The starting design is a 63-residue minibinder that lays its strands and loops against a cupin domain-containing protein from Actinomycetota. All structures and binding effects here are computed, and none has been tested experimentally.

Target sequence: MHGHAVQSRRPSMAGSKLIRFSEEATVARGDGIESIRLTPQPLEGQDFVMGTTSFPPGTAIRLHSHNCVEQVTVLEGEAVVELNGREMAVRPYDTTQVPAGEQHRFINSGETAMRILWVYGSTEVTRTFADTGETVEQFHRQ

Starting design: ARRIPLEDLPPAAREAYDKLLAEEGPPASVNVYEGVDEDGHRYVLIIVRLKSGEIRVLWVRID

Here is the predicted structure of the unmutated complex.
Amino acid sequence: MHGHAVQSRRPSMAGSKLIRFSEEATVARGDGIESIRLTPQPLEGQDFVMGTTSFPPGTAIRLHSHNCVEQVTVLEGEAVVELNGREMAVRPYDTTQVPAGEQHRFINSGETAMRILWVYGSTEVTRTFADTGETVEQFHRQ
Amino acid sequence: ARRIPLEDLPPAAREAYDKLLAEEGPPASVNVYEGVDEDGHRYVLIIVRLKSGEIRVLWVRID
């Protein structure tokens, strides 16, 4: 099947792009937690976004779920993940796969900064807080 | 967040910690932090390393 090959597919407008970590905006999440989105603009056909979040010692984000799958890899430091009611120690390069709708969070359990790399399987991501049931856009907050 | 002494636990966090002690016994170590979450609510985070090596985490809103 192909009746419209020339019109339904275009090269990416910019082609490949280098996204420099040091140039991307830092988004404060409270309590010194900071996120840097590394997919500022998805390419045509890109169905995921990624970024990092940095946690000072003794911090965590509220328990929550998303409308899509998420993978999270620990890049540095020591963490505990709370995943579907279970707490598990995770170390650098350990990776969690989190289904849509499943409650989770990361906790910096160490004495130094902890950083995660996250990938969402959608370009439109929501966050639903476990304690209130409130749903907000993941990247809308300033 | 900042580290605080275990003796300074606010009442709700103390209650949660005491329940954990009753269930798990005396821990190998305990680190306690106090902070303010994304919505401006104060919390206490208690990281408990059990003698087995397992970790338990208590997150308690205190405001």

The binder's Tyr33, Leu45 and Ile47 cover target Pro57, Gly58, Ile107 and Ser109, while its Ile55 and Val57 meet target Val80. Around this patch, binder Ala1 and Tyr43 hydrogen-bond to target Asp31, binder Arg3 and Asn31 engage target Glu111, and binder Glu38 and Asp39 pair with target arginines.

## Positions 47 and 56

Before I order Ile47→Phe with Arg56→Gln, does the pair hurt binding? Yes, predicted binding suffers badly, and the starting design stays.

Binder Ile47 rests against target Ser109, while Arg56 only grazes target Glu87. The mutant cannot be placed reliably on the target, so there are no new contacts to inspect. A phenyl ring may be too bulky at 47, but either mutation could be responsible.

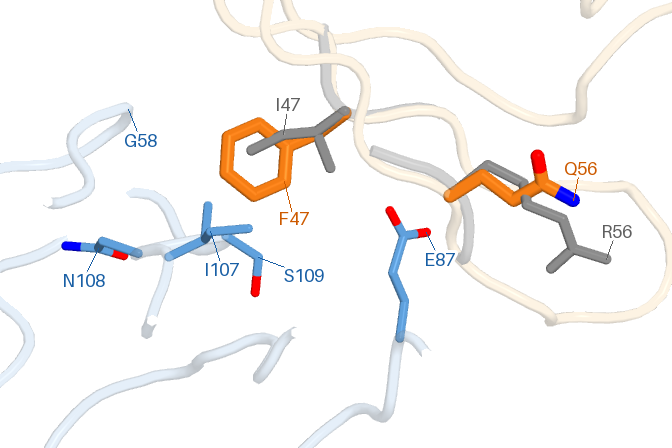
Ile47→Phe and Arg56→Gln are overlaid on the earlier pose, with old side chains gray, new ones orange, and target Gly58, Glu87, Ile107 and Ser109 blue. In every panel, a dashed line is a polar contact in that particular model; the text goes by what most predictions agree on, which may be fewer bonds.

## Positions 31 and 43

Would a design with Asn31→Lys and Tyr43→Arg bind less well than the starting one? No, it is predicted to bind better, and it becomes the best design so far.

Where Asn31 hydrogen-bonds to target Glu111, Lys31 forms a salt bridge and also bonds to the backbone of target Ser109. Arg43 trades tyrosine's hydrogen bond and packing with target Asp31 for a salt bridge, keeping the bond to target Gly58's backbone. Matching these acids with positive charges plausibly helps, though each mutation's share is unknown.

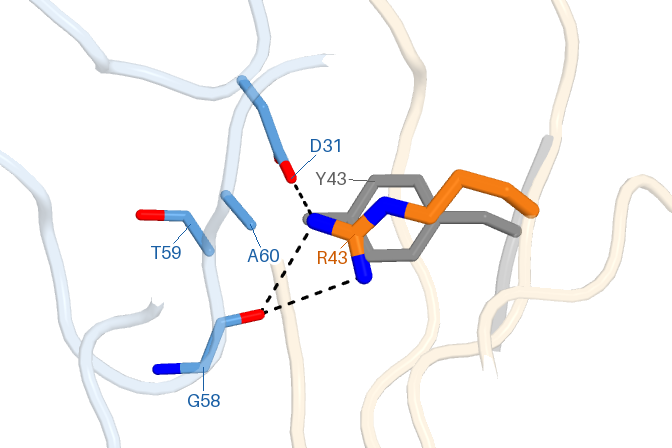
Tyr43→Arg is shown with target Asp31, Gly58, Thr59 and Ala60.

## Positions 33 and 36

Would Tyr33→Lys with Val36→His hurt how this binder sticks? Yes, it is predicted to hurt severely, and neither mutation is kept.

Binder Tyr33 lies against target Pro57 and Gly58, whereas Val36 just brushes target Asp31. After the change, no dependable bound arrangement emerges. Aromatic rings sit well on proline and the exposed backbone of glycine, so losing the ring is a likely cause, though histidine may contribute.

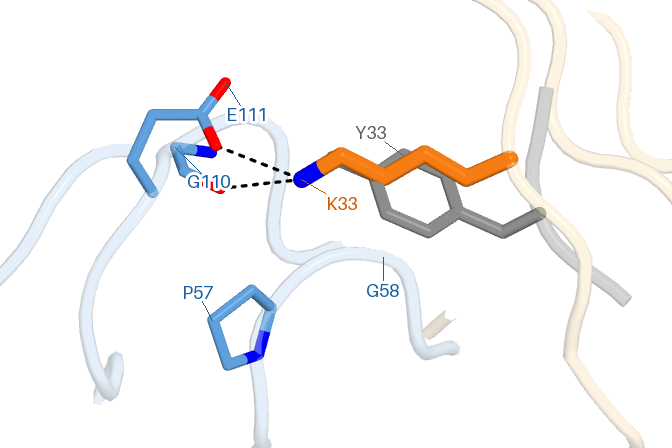
Tyr33→Lys is shown with target Pro57, Gly58, Gly110 and Glu111.

## Positions 33 and 38

Do Tyr33→Glu and Glu38→Val leave affinity intact? No, predicted affinity drops sharply, and the pair is discarded.

This design removes the ring over target Pro57 and Gly58, along with the acid that pairs with target Arg127, and its placement is uncertain. Both designs lacking Tyr33 fare very poorly, which suggests that the ring matters, although neither changes it alone.

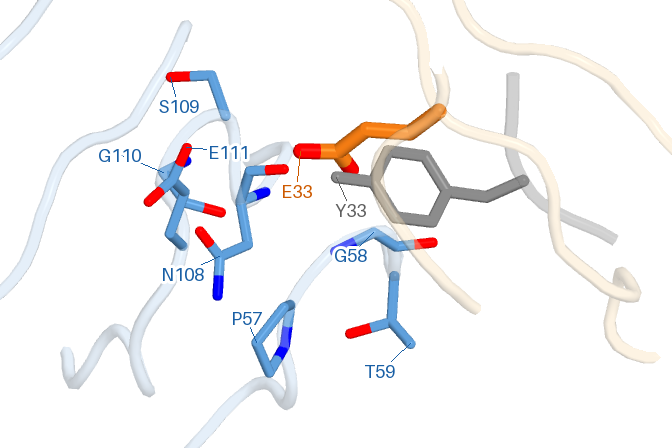
Tyr33→Glu is shown with target residues including Pro57, Gly58 and Glu111.

## Position 23

How would Glu23→Arg change the binder's engagement with the target? It leaves modeled engagement about the same and is not carried forward.

Position 23 lies in the binder's helix, where neither side chain keeps in touch with the target. That probably explains why even a charge reversal matters so little.

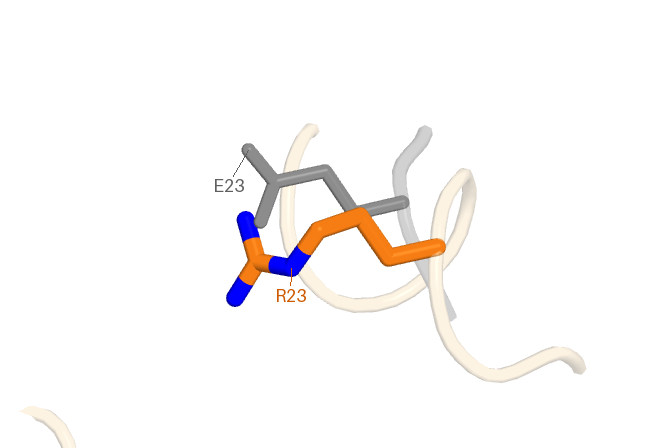
Glu23→Arg is shown with no target residue near enough to draw.

## Positions 31 and 55

True or false: Lys31→Tyr with Ile55→Phe makes a weaker binder? True, it is predicted to be weaker, so Lys31 and Ile55 stay.

Tyr31 loses lysine's links to target Ser109 and Glu111, and binder Arg3 also lets go of Glu111. Phe55 keeps the contact with target Val80 and reaches Ala89, while binder Ile47 and Trp59 gain packing against target Ile107 and Arg62, respectively. The added packing apparently cannot repay the lost polar contacts.

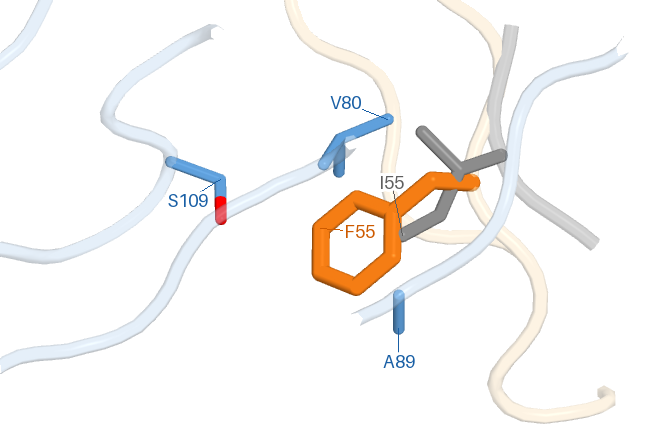
Ile55→Phe is shown with target Val80, Ala89 and Ser109.

## Positions 38 and 47

Before Glu38→Asp and Ile47→Gln go on the order sheet, do they hurt binding? Yes, computed binding suffers, and both are dropped.

The shorter Asp38 leaves target Arg127 for Arg62, making a salt bridge, packing against it and bonding to its backbone. Gln47 still touches target Ser109, but binder Leu45 loses its packing against target Gly58, as does binder Val57 against target Glu87. A polar amide at 47 may unsettle the hydrophobic face, or the redirected loop may shift it.

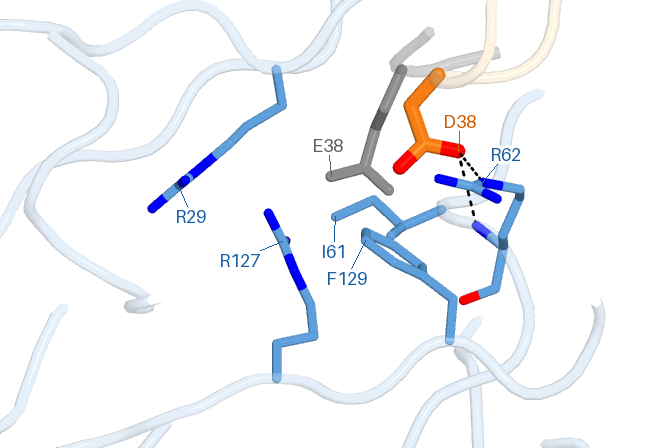
Glu38→Asp is shown with target residues including Arg29, Arg62 and Arg127.

## Position 59

Would the Trp59→Met design bind less well than the best design so far? No, it is expected to bind better, and Met59 is carried forward.

On the binder's last strand, Trp59 presses against target Ala60 and Arg105. Methionine only skims those residues and Arg62, and binder Glu38 loses its salt bridge to target Arg127. These contacts do not explain the gain, though a slimmer, flexible side chain may be easier to accommodate.

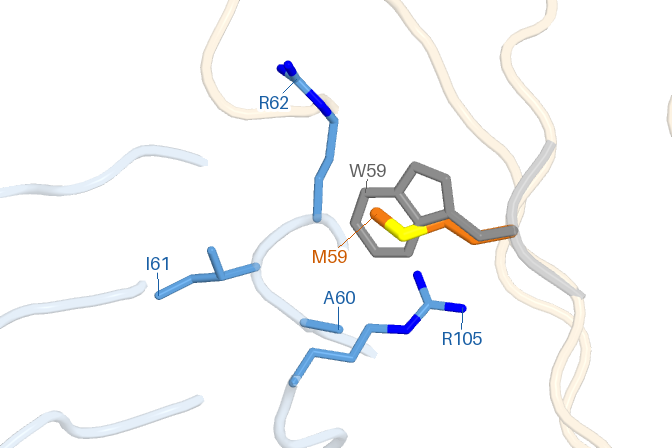
Trp59→Met is shown with target Ala60, Ile61, Arg62 and Arg105.

## Positions 23 and 24

Would Glu23→Arg with Glu24→Asp hurt how the binder sticks? No, the prediction shows no real effect, and both glutamates stay.

Neither helix position has a lasting target contact before or after. Reversing one charge and shortening its neighbor seems to matter little away from the interface.

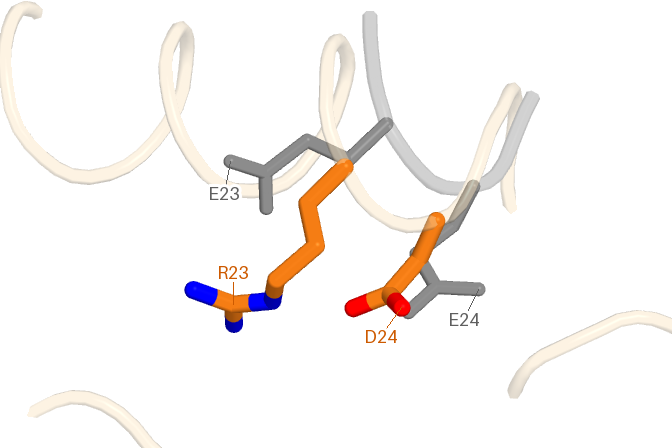
Glu23→Arg and Glu24→Asp are shown with no target residue in drawing range.

## Position 1

Does Ala1→Thr leave the binder's affinity intact? No, predicted affinity drops, and alanine stays.

At the binder's N-terminus, Ala1 hydrogen-bonds through its backbone to target Asp31. Thr1 still bonds to Asp31 and adds packing against target Thr59, so there is no obvious loss. Its branched side chain may disturb the backbone's approach to that acid.

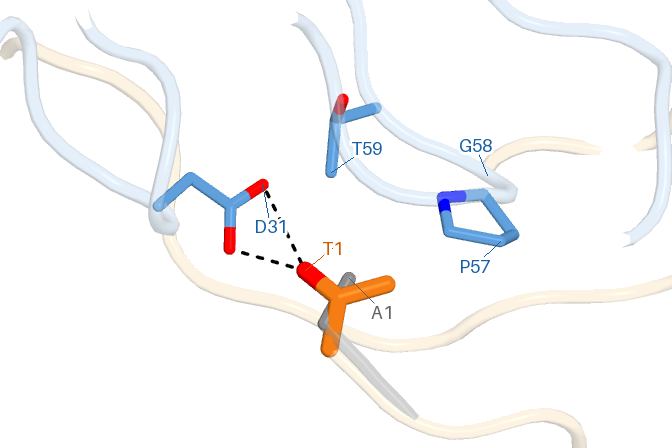
Ala1→Thr is shown with target Asp31, Pro57, Gly58 and Thr59.

## Position 35

How would Gly35→Leu change engagement with the target? It weakens modeled engagement, so glycine is retained.

Gly35, on the binder's first strand, scarcely meets target Asp31, whereas leucine packs against it. Binder Asp37 and Glu38 gain salt bridges to target Arg62 and Arg29, respectively, but Glu38 stops packing against Arg62 and binder Tyr33 comes off target Pro57. A greasy bulge beside an acid may be costly, and may also lever the tyrosine away.

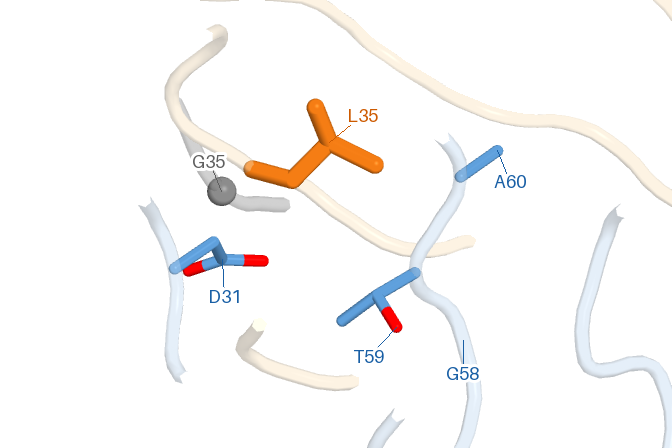
Gly35→Leu is shown with target Asp31, Gly58, Thr59 and Ala60.

## Positions 12 and 58

True or false: Ala12→Leu with Leu58→Pro weakens the binder? False, it is predicted to become much stronger, making this the best design so far.

Neither helix position 12 nor loop position 58 holds a target contact in either form. Elsewhere, binder Asp37 gains a salt bridge to target Arg62, binder Arg43 packs against that same arginine, and binder Glu38 moves from it to target Arg29. Binder Leu45 loses its packing with target Ile107. The benefit looks indirect: leucine might firm up the fold, and proline might restrain the loop, but their effects cannot be separated.

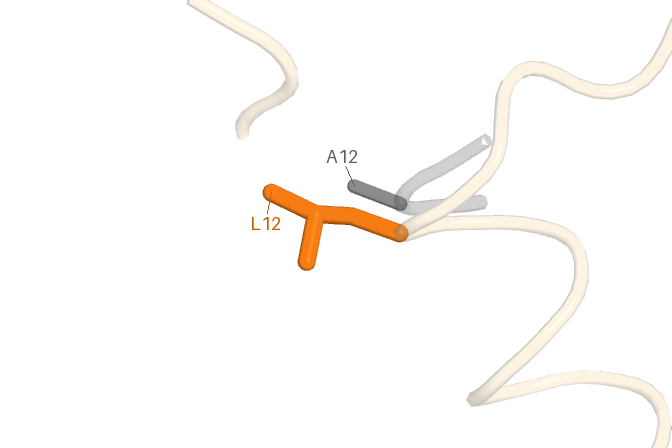
Ala12→Leu is shown with no target residue close enough to include.

## Positions 39 and 43

If I order Asp39→Ser with Arg43→Tyr, will binding suffer? No, the pair is predicted to be essentially neutral, and it is not adopted.

Ser39 gives up a salt bridge to target Arg62. Binder Arg43 by now pairs with target Asp131 while lying against the like-charged Arg62, and Tyr43 instead hydrogen-bonds to and packs against target Asp31. Those contacts and the relief of repulsion may offset the lost salt bridges.

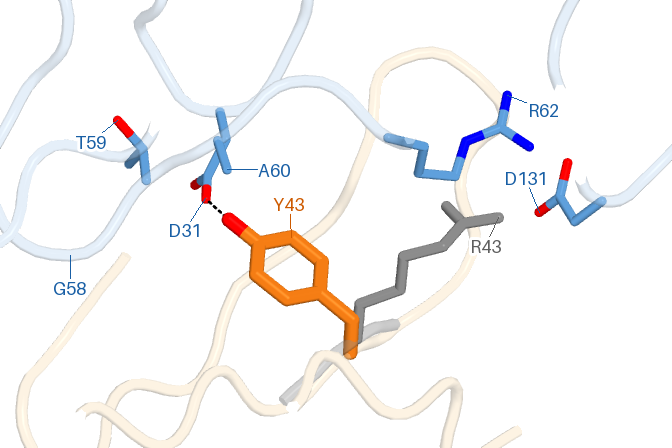
Arg43→Tyr is shown with target residues including Asp31, Arg62 and Asp131.

## Positions 4 and 23

Would a design with Ile4→Leu and Glu23→Arg bind less well than the best design so far? No, it is expected to bind about as well, and neither mutation is kept.

Loop position 4 and helix position 23 have no persistent target contact in either design. Leucine preserves isoleucine's size and hydrophobicity, which probably makes the swap easy to absorb.

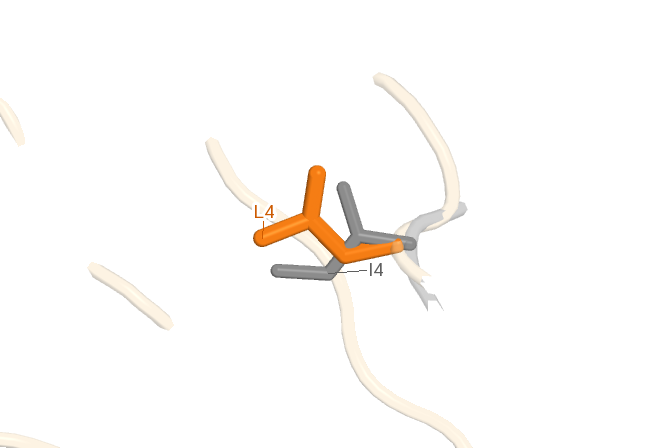
Ile4→Leu is shown with no target residue near enough to appear.

## Positions 1 and 38

Would Ala1→Tyr with Glu38→Trp hurt how the binder sticks? Yes, it is predicted to hurt greatly, and both are discarded.

Binder Ala1 bonds through its backbone to target Asp31, and Glu38 leans on target Arg29. With large rings at both sites, no convincing complex emerges. Crowding is a plausible cause, as is removing an acid near the target's arginines.

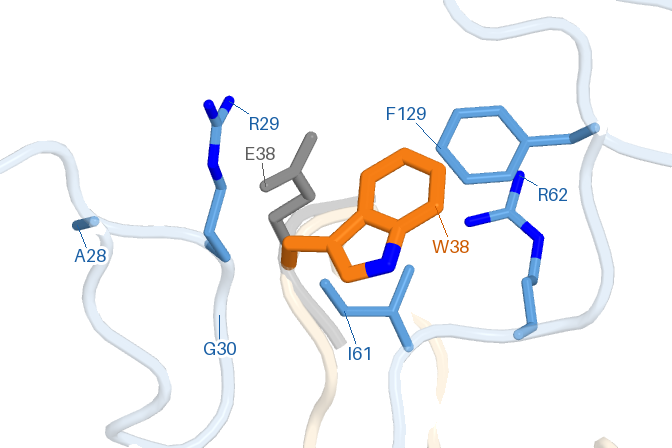
Glu38→Trp is overlaid on the earlier pose, with target residues including Arg29, Arg62 and Phe129.

## Position 56

Does Arg56→Phe leave affinity intact? Yes, predicted affinity is about the same, and arginine stays.

Either side chain on the binder's third strand only grazes target Glu87. Binder Ile55 and Val57 gain packing with target Ala89 and Glu87, respectively, without clear benefit. This tolerance hints that Ile47→Phe drives the loss in the design it shares with Arg56→Gln, though glutamine is never tried alone.

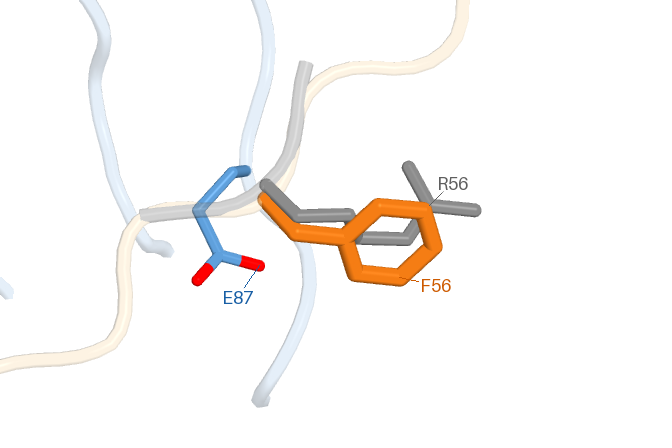
Arg56→Phe is shown with target Glu87.

## The resulting design

The best design overall carries Ala12→Leu, Asn31→Lys, Tyr43→Arg, Leu58→Pro and Trp59→Met, and is predicted to bind far better than the start.

Its sequence: ARRIPLEDLPPLAREAYDKLLAEEGPPASVKVYEGVDEDGHRRVLIIVRLKSGEIRVPMVRID

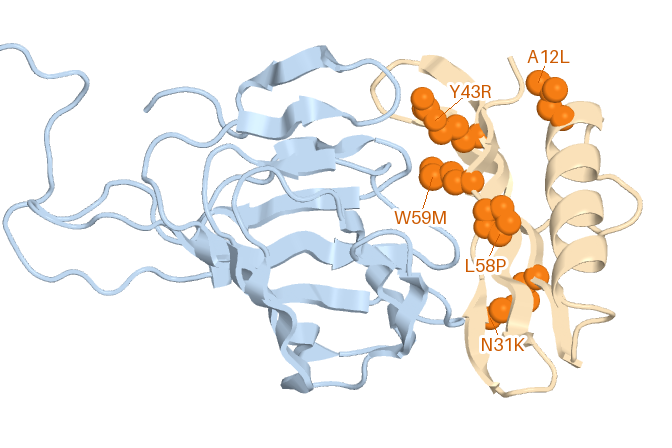
The whole final complex shows the target in pale blue and the binder in pale orange, with side chains that differ from the start as orange spheres.

## What does this target want?

The predictions favor a hydrophobic binder face edged with complementary charges. That means an aromatic ring at 33 over target Pro57 and Gly58, and aliphatic side chains at 45, 47, 55 and 57 against the surface formed by target Gly58, Val80, Ile107 and Ser109. Positive residues at binder positions 3 and 31 meet target Glu111, and acids at 37 to 39 face target Arg29 and Arg62.

They also favor small residues at binder positions 1 and 35 beside target Asp31, methionine over tryptophan at 59, and Leu12 together with Pro58 behind the interface. Arg43 with Asp39 does about as well as Tyr43 with Ser39, and positions 4, 23 and 24 tolerate the changes tried, as 56 does phenylalanine.

The predictions argue against adding bulk at 1 or 35. On the less certain evidence of paired mutations, they also discourage replacing the binder's Tyr33, Lys31 or Ile47, or putting a hydrophobic residue at 38.